Nanobody mutations against a zinc-binding protein from Bacillota

The binder, a nanobody, covers a surface of this Bacillota zinc-binding protein where the C-terminal helix meets a second helix, neighbouring strands and the loop at the N-terminus. All structures and binding effects described here come from computer prediction, not from experiments.

Target sequence: MSNCDCGCSSAPVLFFSCSGGSNVGQIANDVCRQLTMDGQGKLFCLAGVGGKIGSFVEKAKDGSKVIVIDGCNLHCARKILENADIPINTHIVLTDLGVAKNNNLINEQTVIHENKVKILQIIMENNK

Starting nanobody: QVQLQESGGGLVQPGGSLRLSCAASGFTVNTAMMGWFRQAPGKEREFVAASLSRFGVTNYADSVKGRFTISTDNAKNTVYLQMNSLNSGDTAVYYCAAASGFVGVDAFLTGDAYWGQGTQVTVSS

This is the structural model for those sequences.
């Protein structure tokens, strides 16, 4: 028997990432893909939300914890969610973390790992 | 079946140290968010420390930063809480917890989290 006698269950975690026309967009996507495969949540379809496909919008609003990772200060992913009135629990921008933007679309695994660790630390700190 | 068993509590003088252990079975500690909470008499259970050991990420309550260290031994499937520079405010029952999510401390407060039975830590002169 669990130690909690409430009827609640953990909220699902949804990741949304930038569309990735640059290294930072691709890093955001790569991190979210890895976190999904690591069992830390589910990378969800940003395009489905941007297109206002009802089932995607409903799922994103259904008590989920929404984590948005943008590559740069254009905030494309954040703006798409805001346009669909989806609450955002955590918003992370890779250039704000010091990642230099360039046009390299295929990133080294070490770069992806470094950013995954930074993102996880922010997520854990934000939930204090 | 998931089980968490704490040990290492006891009576300690102010300024002293203790190490708590939390042996886990039924899952691998590096696949979960592991945490320590404490509850003093008449108070709500409060967050102490959390770890995502697979990624080397930790978080601490402000009241214990610099004094307490959470760590893991994956070979023993065990999580530790090293407590240094203890004071009377640290007196409490300490609980080990495991949660499958990592969206912060509130994941421990759902019906899906697993908790140990607790171990008493008493700091007195």
């Amino acid at each position: 028997m669990s130690n909690c006698d409430c009827g609640c269950s953990s909220a699902p975690v949804l990741f949304f990432s930038c569309s990735g026309g640059s290294n930072v967009g691709q890093i955001a996507n790569d991190v979210c893909r890895q976190l999904t495969m690591d069992g830390q949540g589910k990378l969800f379809c940003l395009a489905g939300v941007g297109g206002k496909i009802g089932s995607f919008v409903e799922k994103a609003k259904d008590g989920s914890k929404v984590i948005v990772i943008d590559g740069c200060n254009l905030h494309c992913a954040r703006k798409i969610l805001e346009n669909a009135d989806i609450p955002i629990n955590t918003h992370i921008v890779l250039t704000d973390l010091g990642v230099a933007k360039n046009n390299n679309l295929i990133n080294e695994q070490t770069v992806i790992h470094e950013n995954k660790v930074k993102i996880l630390q922010i997520i854990m700190e934000n939930n204090k | 079946q998931v089980q968490l068993q704490e040990s290492g509590g006891g009576l300690v003088q102010p300024g002293g140290s203790l190490r708590l252990s939390c042996a886990a079975s039924g899952f691998t500690v590096n696949t979960a968010m592991m945490g320590w909470f404490r509850q003093a008499p008449g108070k709500e259970r409060e967050f102490v420390a959390a770890s995502l050991s697979r990624f080397g990420v930790t978080n601490y309550a402000d009241s214990v930063k610099g004094r307490f260290t959470i760590s893991t031994d994956n070979a023993k499937n065990t999580v530790y809480l090293q407590m240094n520079s203890l004071n009377s405010g640290d007196t409490a029952v300490y609980y080990c917890a495991a949660a499958s999510g990592f969206v912060g401390v509130d994941a421990f407060l759902t019906g899906d989290a697993y908790w140990g039975q607790g171990t008493q830590v008493t700091v007195s002169s």

Residues are numbered sequentially along each chain, not by an antibody scheme. Each step mutates the baseline, meaning the best design so far. The first baseline is the starting nanobody, which the model cannot place reliably on the target.

Step 1. D106->E in CDR3 leaves predicted binding about the same. The side chain keeps its negative charge and grows by one methylene group. Neither version docks in a dependable way, so there are no contacts to compare, and the baseline keeps D106.

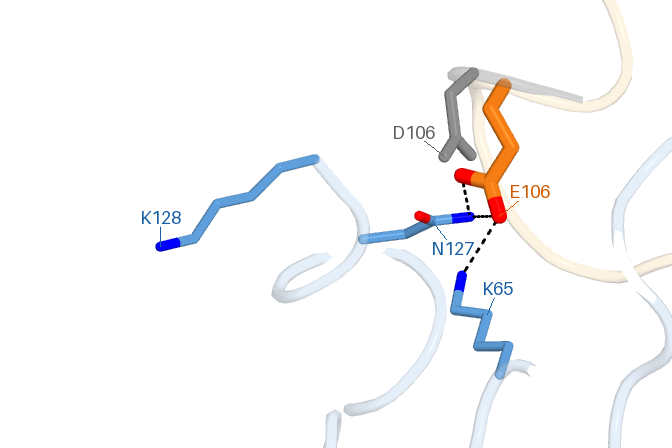
D106->E near target K65, N127 and K128, with the old side chain in gray, the new one in orange and target residues in blue. Throughout, dashed lines are the polar contacts of just the one model drawn; the description keeps to bonds found in a majority of the models.

Step 2. V103->A, also in CDR3, is level with the baseline by the score. The alanine rests against target I123 in the C-terminal helix, whereas the valine has no reliable placement. This small hydrophobic contact brings no evident advantage, and V103 stays.

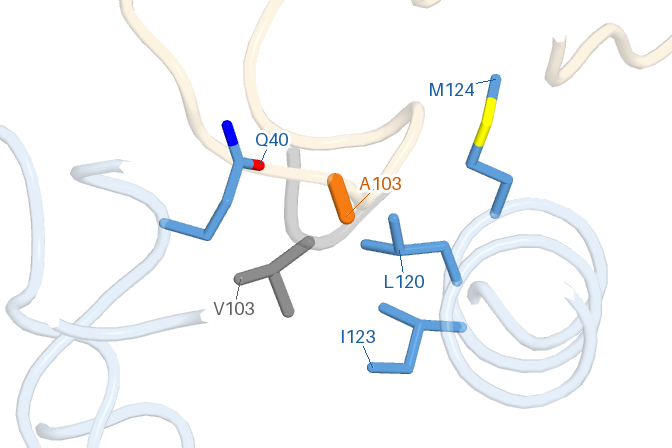
V103->A with target Q40, L120, I123 and M124, the old binder superimposed on the new pose.

Step 3. F55->T in CDR2 is predicted to diminish binding. A large aromatic ring gives way to a short polar side chain. Lost hydrophobic surface may be the cause, but the binder's position is uncertain both before and after. The mutation is dropped.

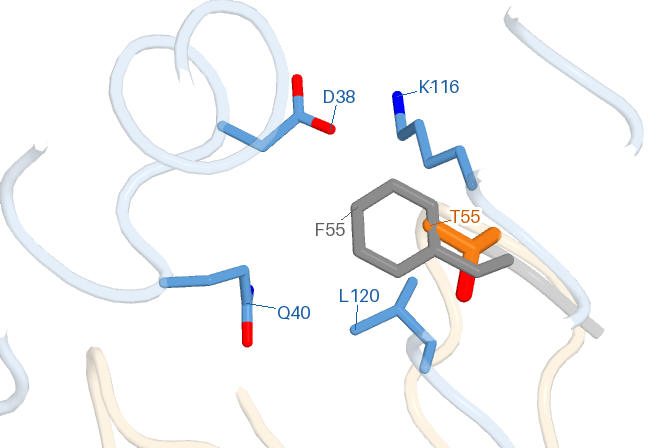
F55->T with target D38, Q40, K116 and L120.

Step 4. V57->S is expected to hurt. It replaces a branched hydrophobic group in CDR2 with a small hydroxyl-bearing one. With neither design settled on the target, contacts cannot explain the result, and the baseline retains V57.

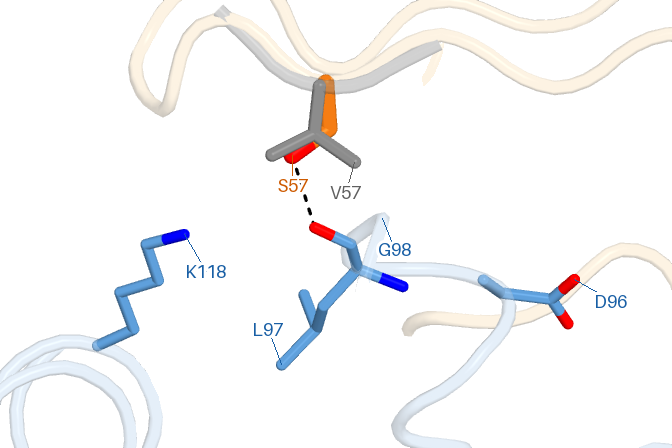
V57->S with target D96, L97, G98 and K118, the old binder overlaid on the new pose.

Step 5. L109->Y in CDR3 makes no appreciable difference to predicted binding. The leucine has no trustworthy placement, and the tyrosine finds no consistent partner on the target for its ring or hydroxyl. L109 remains.

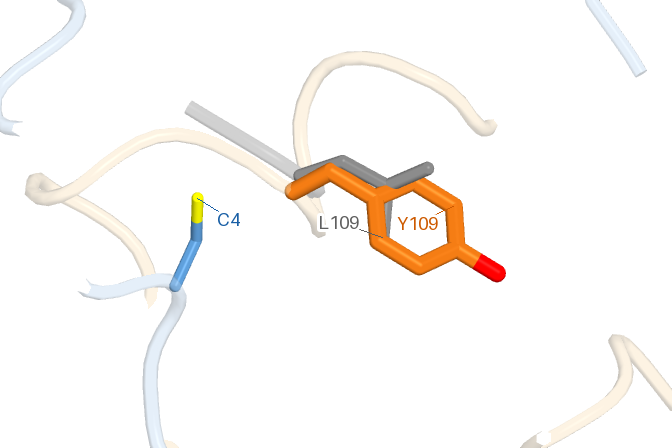
L109->Y with target C4.

Step 6. With F55->M in CDR2, the nanobody is predicted to bind worse. Methionine is hydrophobic, but flexible and without a flat ring. Since threonine also falls short, the position may favor an aromatic side chain, though the docking is again too uncertain to confirm this. F55 is retained.

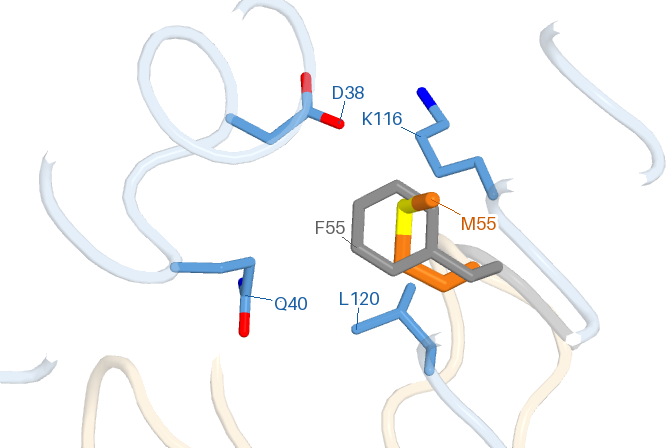
F55->M with target D38, Q40, K116 and L120.

Step 7. V105->I in CDR3 is predicted to boost binding. Where the valine has no dependable position, the isoleucine lies against target N127 and K128 at the very end of the chain. Its extra carbon probably offers more surface to these residues and helps the loop settle. This design becomes the baseline.

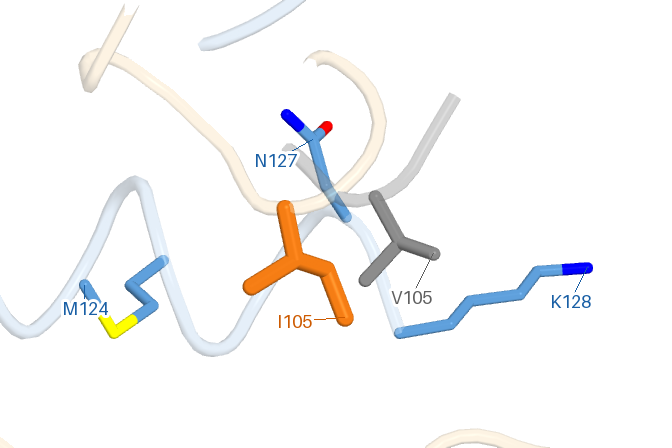
V105->I with target M124, N127 and K128.

Step 8. G101->R in CDR3 gives a large predicted gain. The glycine only grazes target Q40, while the arginine donates a hydrogen bond to the backbone of target A11 and leans on target V13. Arginine plausibly suits this spot because it pairs a long aliphatic stem with a far-reaching donor group. Elsewhere, binder A50 meets target M124, and binder R54 comes close to target K116, a like-charge pairing that does not cancel the gain. The baseline now carries G101->R + V105->I.

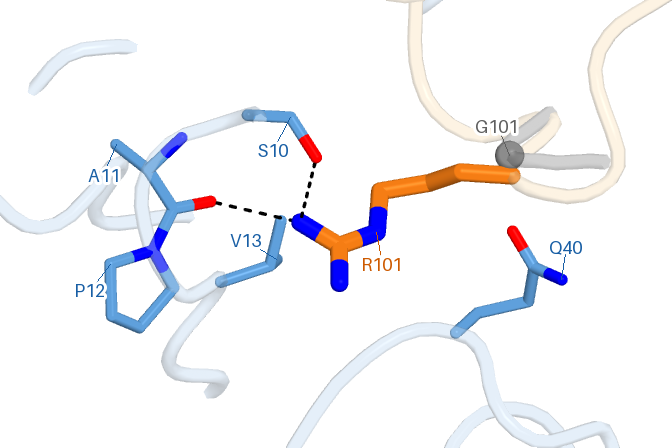
G101->R with target S10, A11, P12, V13 and Q40.

Step 9. R54->Q in CDR2 is inferior by the score. The arginine forms a salt bridge with target D38, although it also sits near the positive K116; the neutral glutamine makes no lasting contact. Binder T110 gains a hydrogen bond to target S10, but binder A50, F102 and V103 part from target M124, D38 and I67, respectively. The salt bridge appears to be worth more than the repulsion costs, and R54 stays.

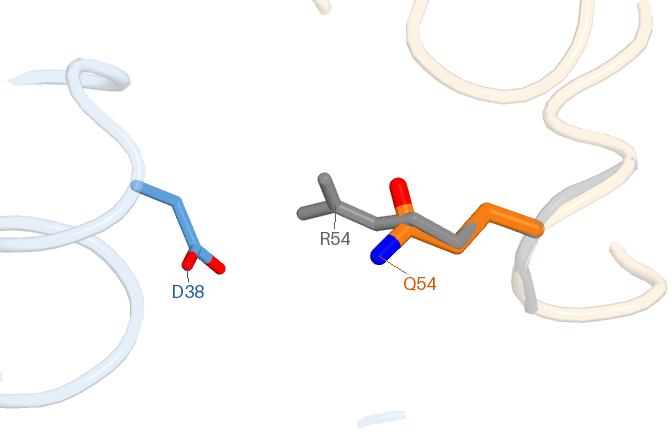
R54->Q with target D38.

Step 10. F102->N in CDR3 brings a predicted loss. The phenylalanine lies against target D38, Q40 and L120, and its backbone hydrogen-bonds to Q40. With asparagine the nanobody docks differently, and the new residue touches target H91 and hydrogen-bonds to its backbone. The ring may therefore help hold the binder at its site. The baseline is unchanged.

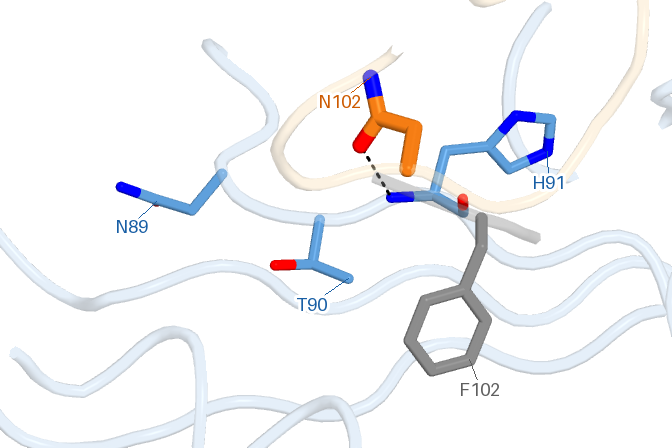
F102->N with target N89, T90 and H91, the old binder superimposed on the new pose.

Step 11. R101->N is predicted to diminish binding sharply. The asparagine merely brushes target S10 and Q40, apparently too short, like glycine, to reach A11 and V13. The rest of CDR3 shifts: V103 meets target I123, the G104 backbone bonds to target N127, and I105 moves from N127 to target K65. Meanwhile binder F102 leaves target D38, and binder D106 loses its salt bridge with K65. R101 is kept.

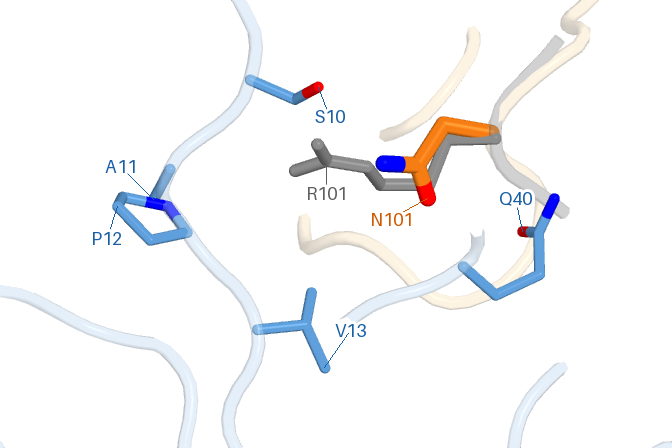
R101->N with target S10, A11, P12, V13 and Q40.

Step 12. G111->Y in CDR3 is expected to hurt a great deal. The glycine just skims target C6 and C8, and the tyrosine presses against C8 and S9 in the same N-terminal loop. Binder R54 moves away from target K116, but F102 also loses target D38 and V103 loses target I67. The bulky ring may lever CDR3 out of position, or the loop may need glycine's flexibility. G111 remains.

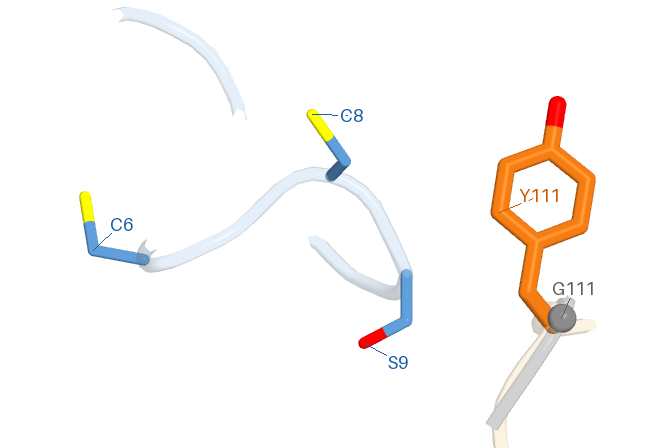
G111->Y with target C6, C8 and S9.

Step 13. F102->T is far inferior by the score. The threonine hydrogen-bonds to target Q40 but does not reproduce the ring's contacts with D38 and L120. Binder V103 picks up target I123, while the S100 backbone loses its bond to Q40, A50 leaves target M124 and R54 draws away from target K116. As with asparagine, a small polar group seems a poor substitute for a broad nonpolar face. The baseline keeps F102.

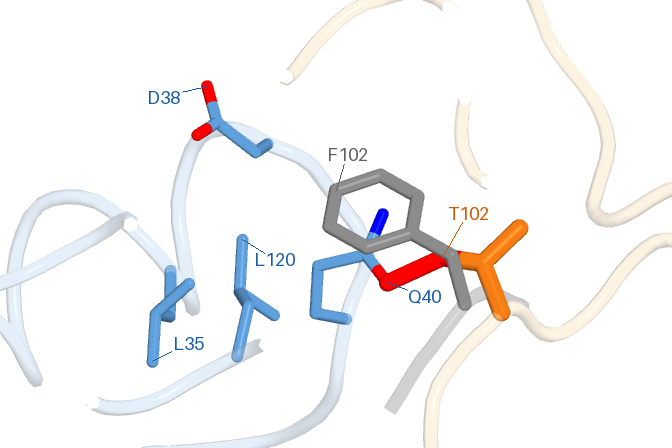
F102->T with target L35, D38, Q40 and L120.

Step 14. With V103->S, the design is predicted to bind much worse. In the current baseline, the valine nestles among target V13, F15, Q40 and I67, with backbone hydrogen bonds to Q40 and K65. Serine keeps only the bond to K65, and binder A50, R101 and F102 slip off target M124, V13 and D38, respectively. This largely hydrophobic pocket probably needs a nonpolar occupant; alanine may be neutral in step 2 because that baseline has no settled fit to lose. V103 stays.

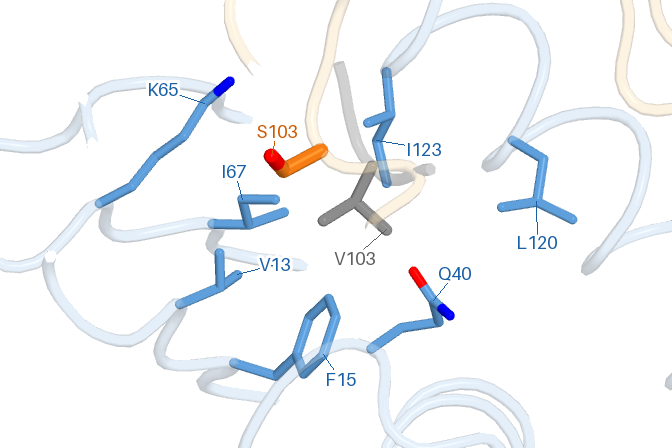
V103->S with target V13, F15, Q40, K65, I67, L120 and I123.

Step 15. V103->I produces a large predicted loss. The isoleucine still touches target V13, F15 and Q40, but the I67 contact and the backbone bonds to Q40 and K65 disappear. Binder R101 also leaves V13, A50 leaves target M124, and R54 shifts away from target K116. The pocket seems tight enough that one extra carbon displaces the loop's backbone. The mutation is discarded.

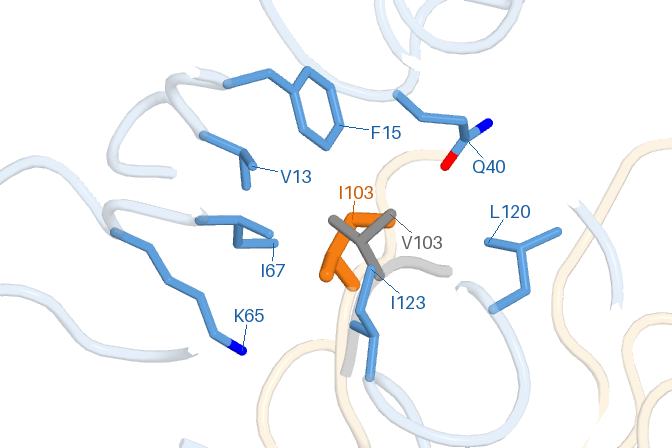
V103->I with target V13, F15, Q40, K65, I67, L120 and I123.

Step 16. G104->D in CDR3 is predicted to diminish binding. The glycine has only glancing contact with target K65 and I123, whereas the aspartate lies against K65 in a salt bridge. Its backbone and that of binder A107 bond to target N127, and V103 reaches target L35 and I123. However, V103 loses its backbone bond to K65, F102 leaves target D38, and I105 leaves N127. The new contacts apparently do not repay the rearrangement, so G104 is retained.

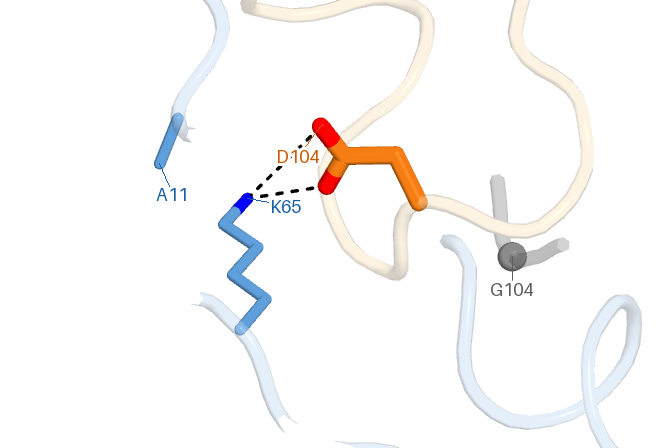
G104->D with target A11 and K65, the old binder overlaid on the new pose.

Step 17. G104->F is expected to hurt severely. The ring settles against target V13 and K65, while binder R101 loses its own hold on V13. As with aspartate, the V103 backbone bond to K65 and the F102 contact with target D38 vanish. That such different side chains cause these same losses suggests the loop needs glycine's small size or backbone freedom here. G104 stays.

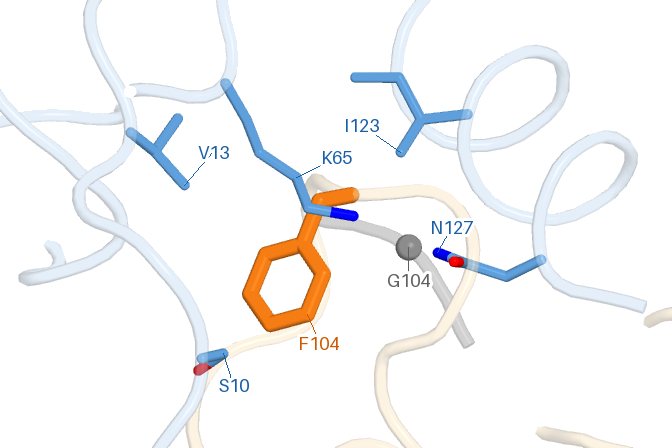
G104->F with target S10, V13, K65, I123 and N127.

The best design overall is that of step 8, G101->R + V105->I. It is predicted to bind far better than the starting nanobody, and its modelled interface is moderately confident.

Final nanobody: QVQLQESGGGLVQPGGSLRLSCAASGFTVNTAMMGWFRQAPGKEREFVAASLSRFGVTNYADSVKGRFTISTDNAKNTVYLQMNSLNSGDTAVYYCAAASRFVGIDAFLTGDAYWGQGTQVTVSS

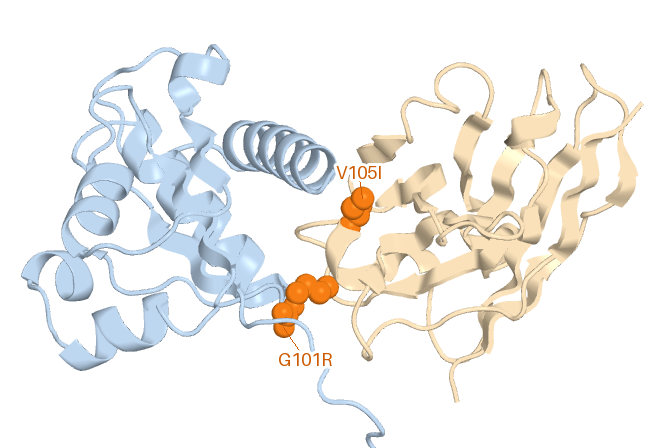
The whole final complex, with the target in pale blue, the binder in pale orange and the side chains that differ from the start as orange spheres.

Against this target, the predictions favor a closely fitted CDR3. Binder position 101 wants a long hydrogen-bond donor such as arginine, reaching target A11 and V13. Position 102 wants a large nonpolar ring against target D38, Q40 and L120, and position 103 a valine-sized hydrophobe among V13, F15 and I67. Isoleucine at 105 covers target N127, and D106 pairs with target K65. Backbone hydrogen bonds from this loop to Q40 and K65 complete the fit.

CDR2 covers the target's C-terminal helix. Binder F55 lies on K116, V117 and L120, and V57 on L120, Q121 and M124, which may explain in hindsight why both are preferred to the replacements tried. Target M124 is also flanked by binder M33 of CDR1, A50, L52 and N59, none of them tested by mutation. A positive charge at binder position 54 is favored for target D38, despite the nearby K116.

The predictions argue against small polar residues at binder positions 55, 57 and 101 to 103, against enlarging V103, and against adding side chains at G104 or G111. At these two glycines, new local contacts come with losses elsewhere in the interface and weaker predicted binding.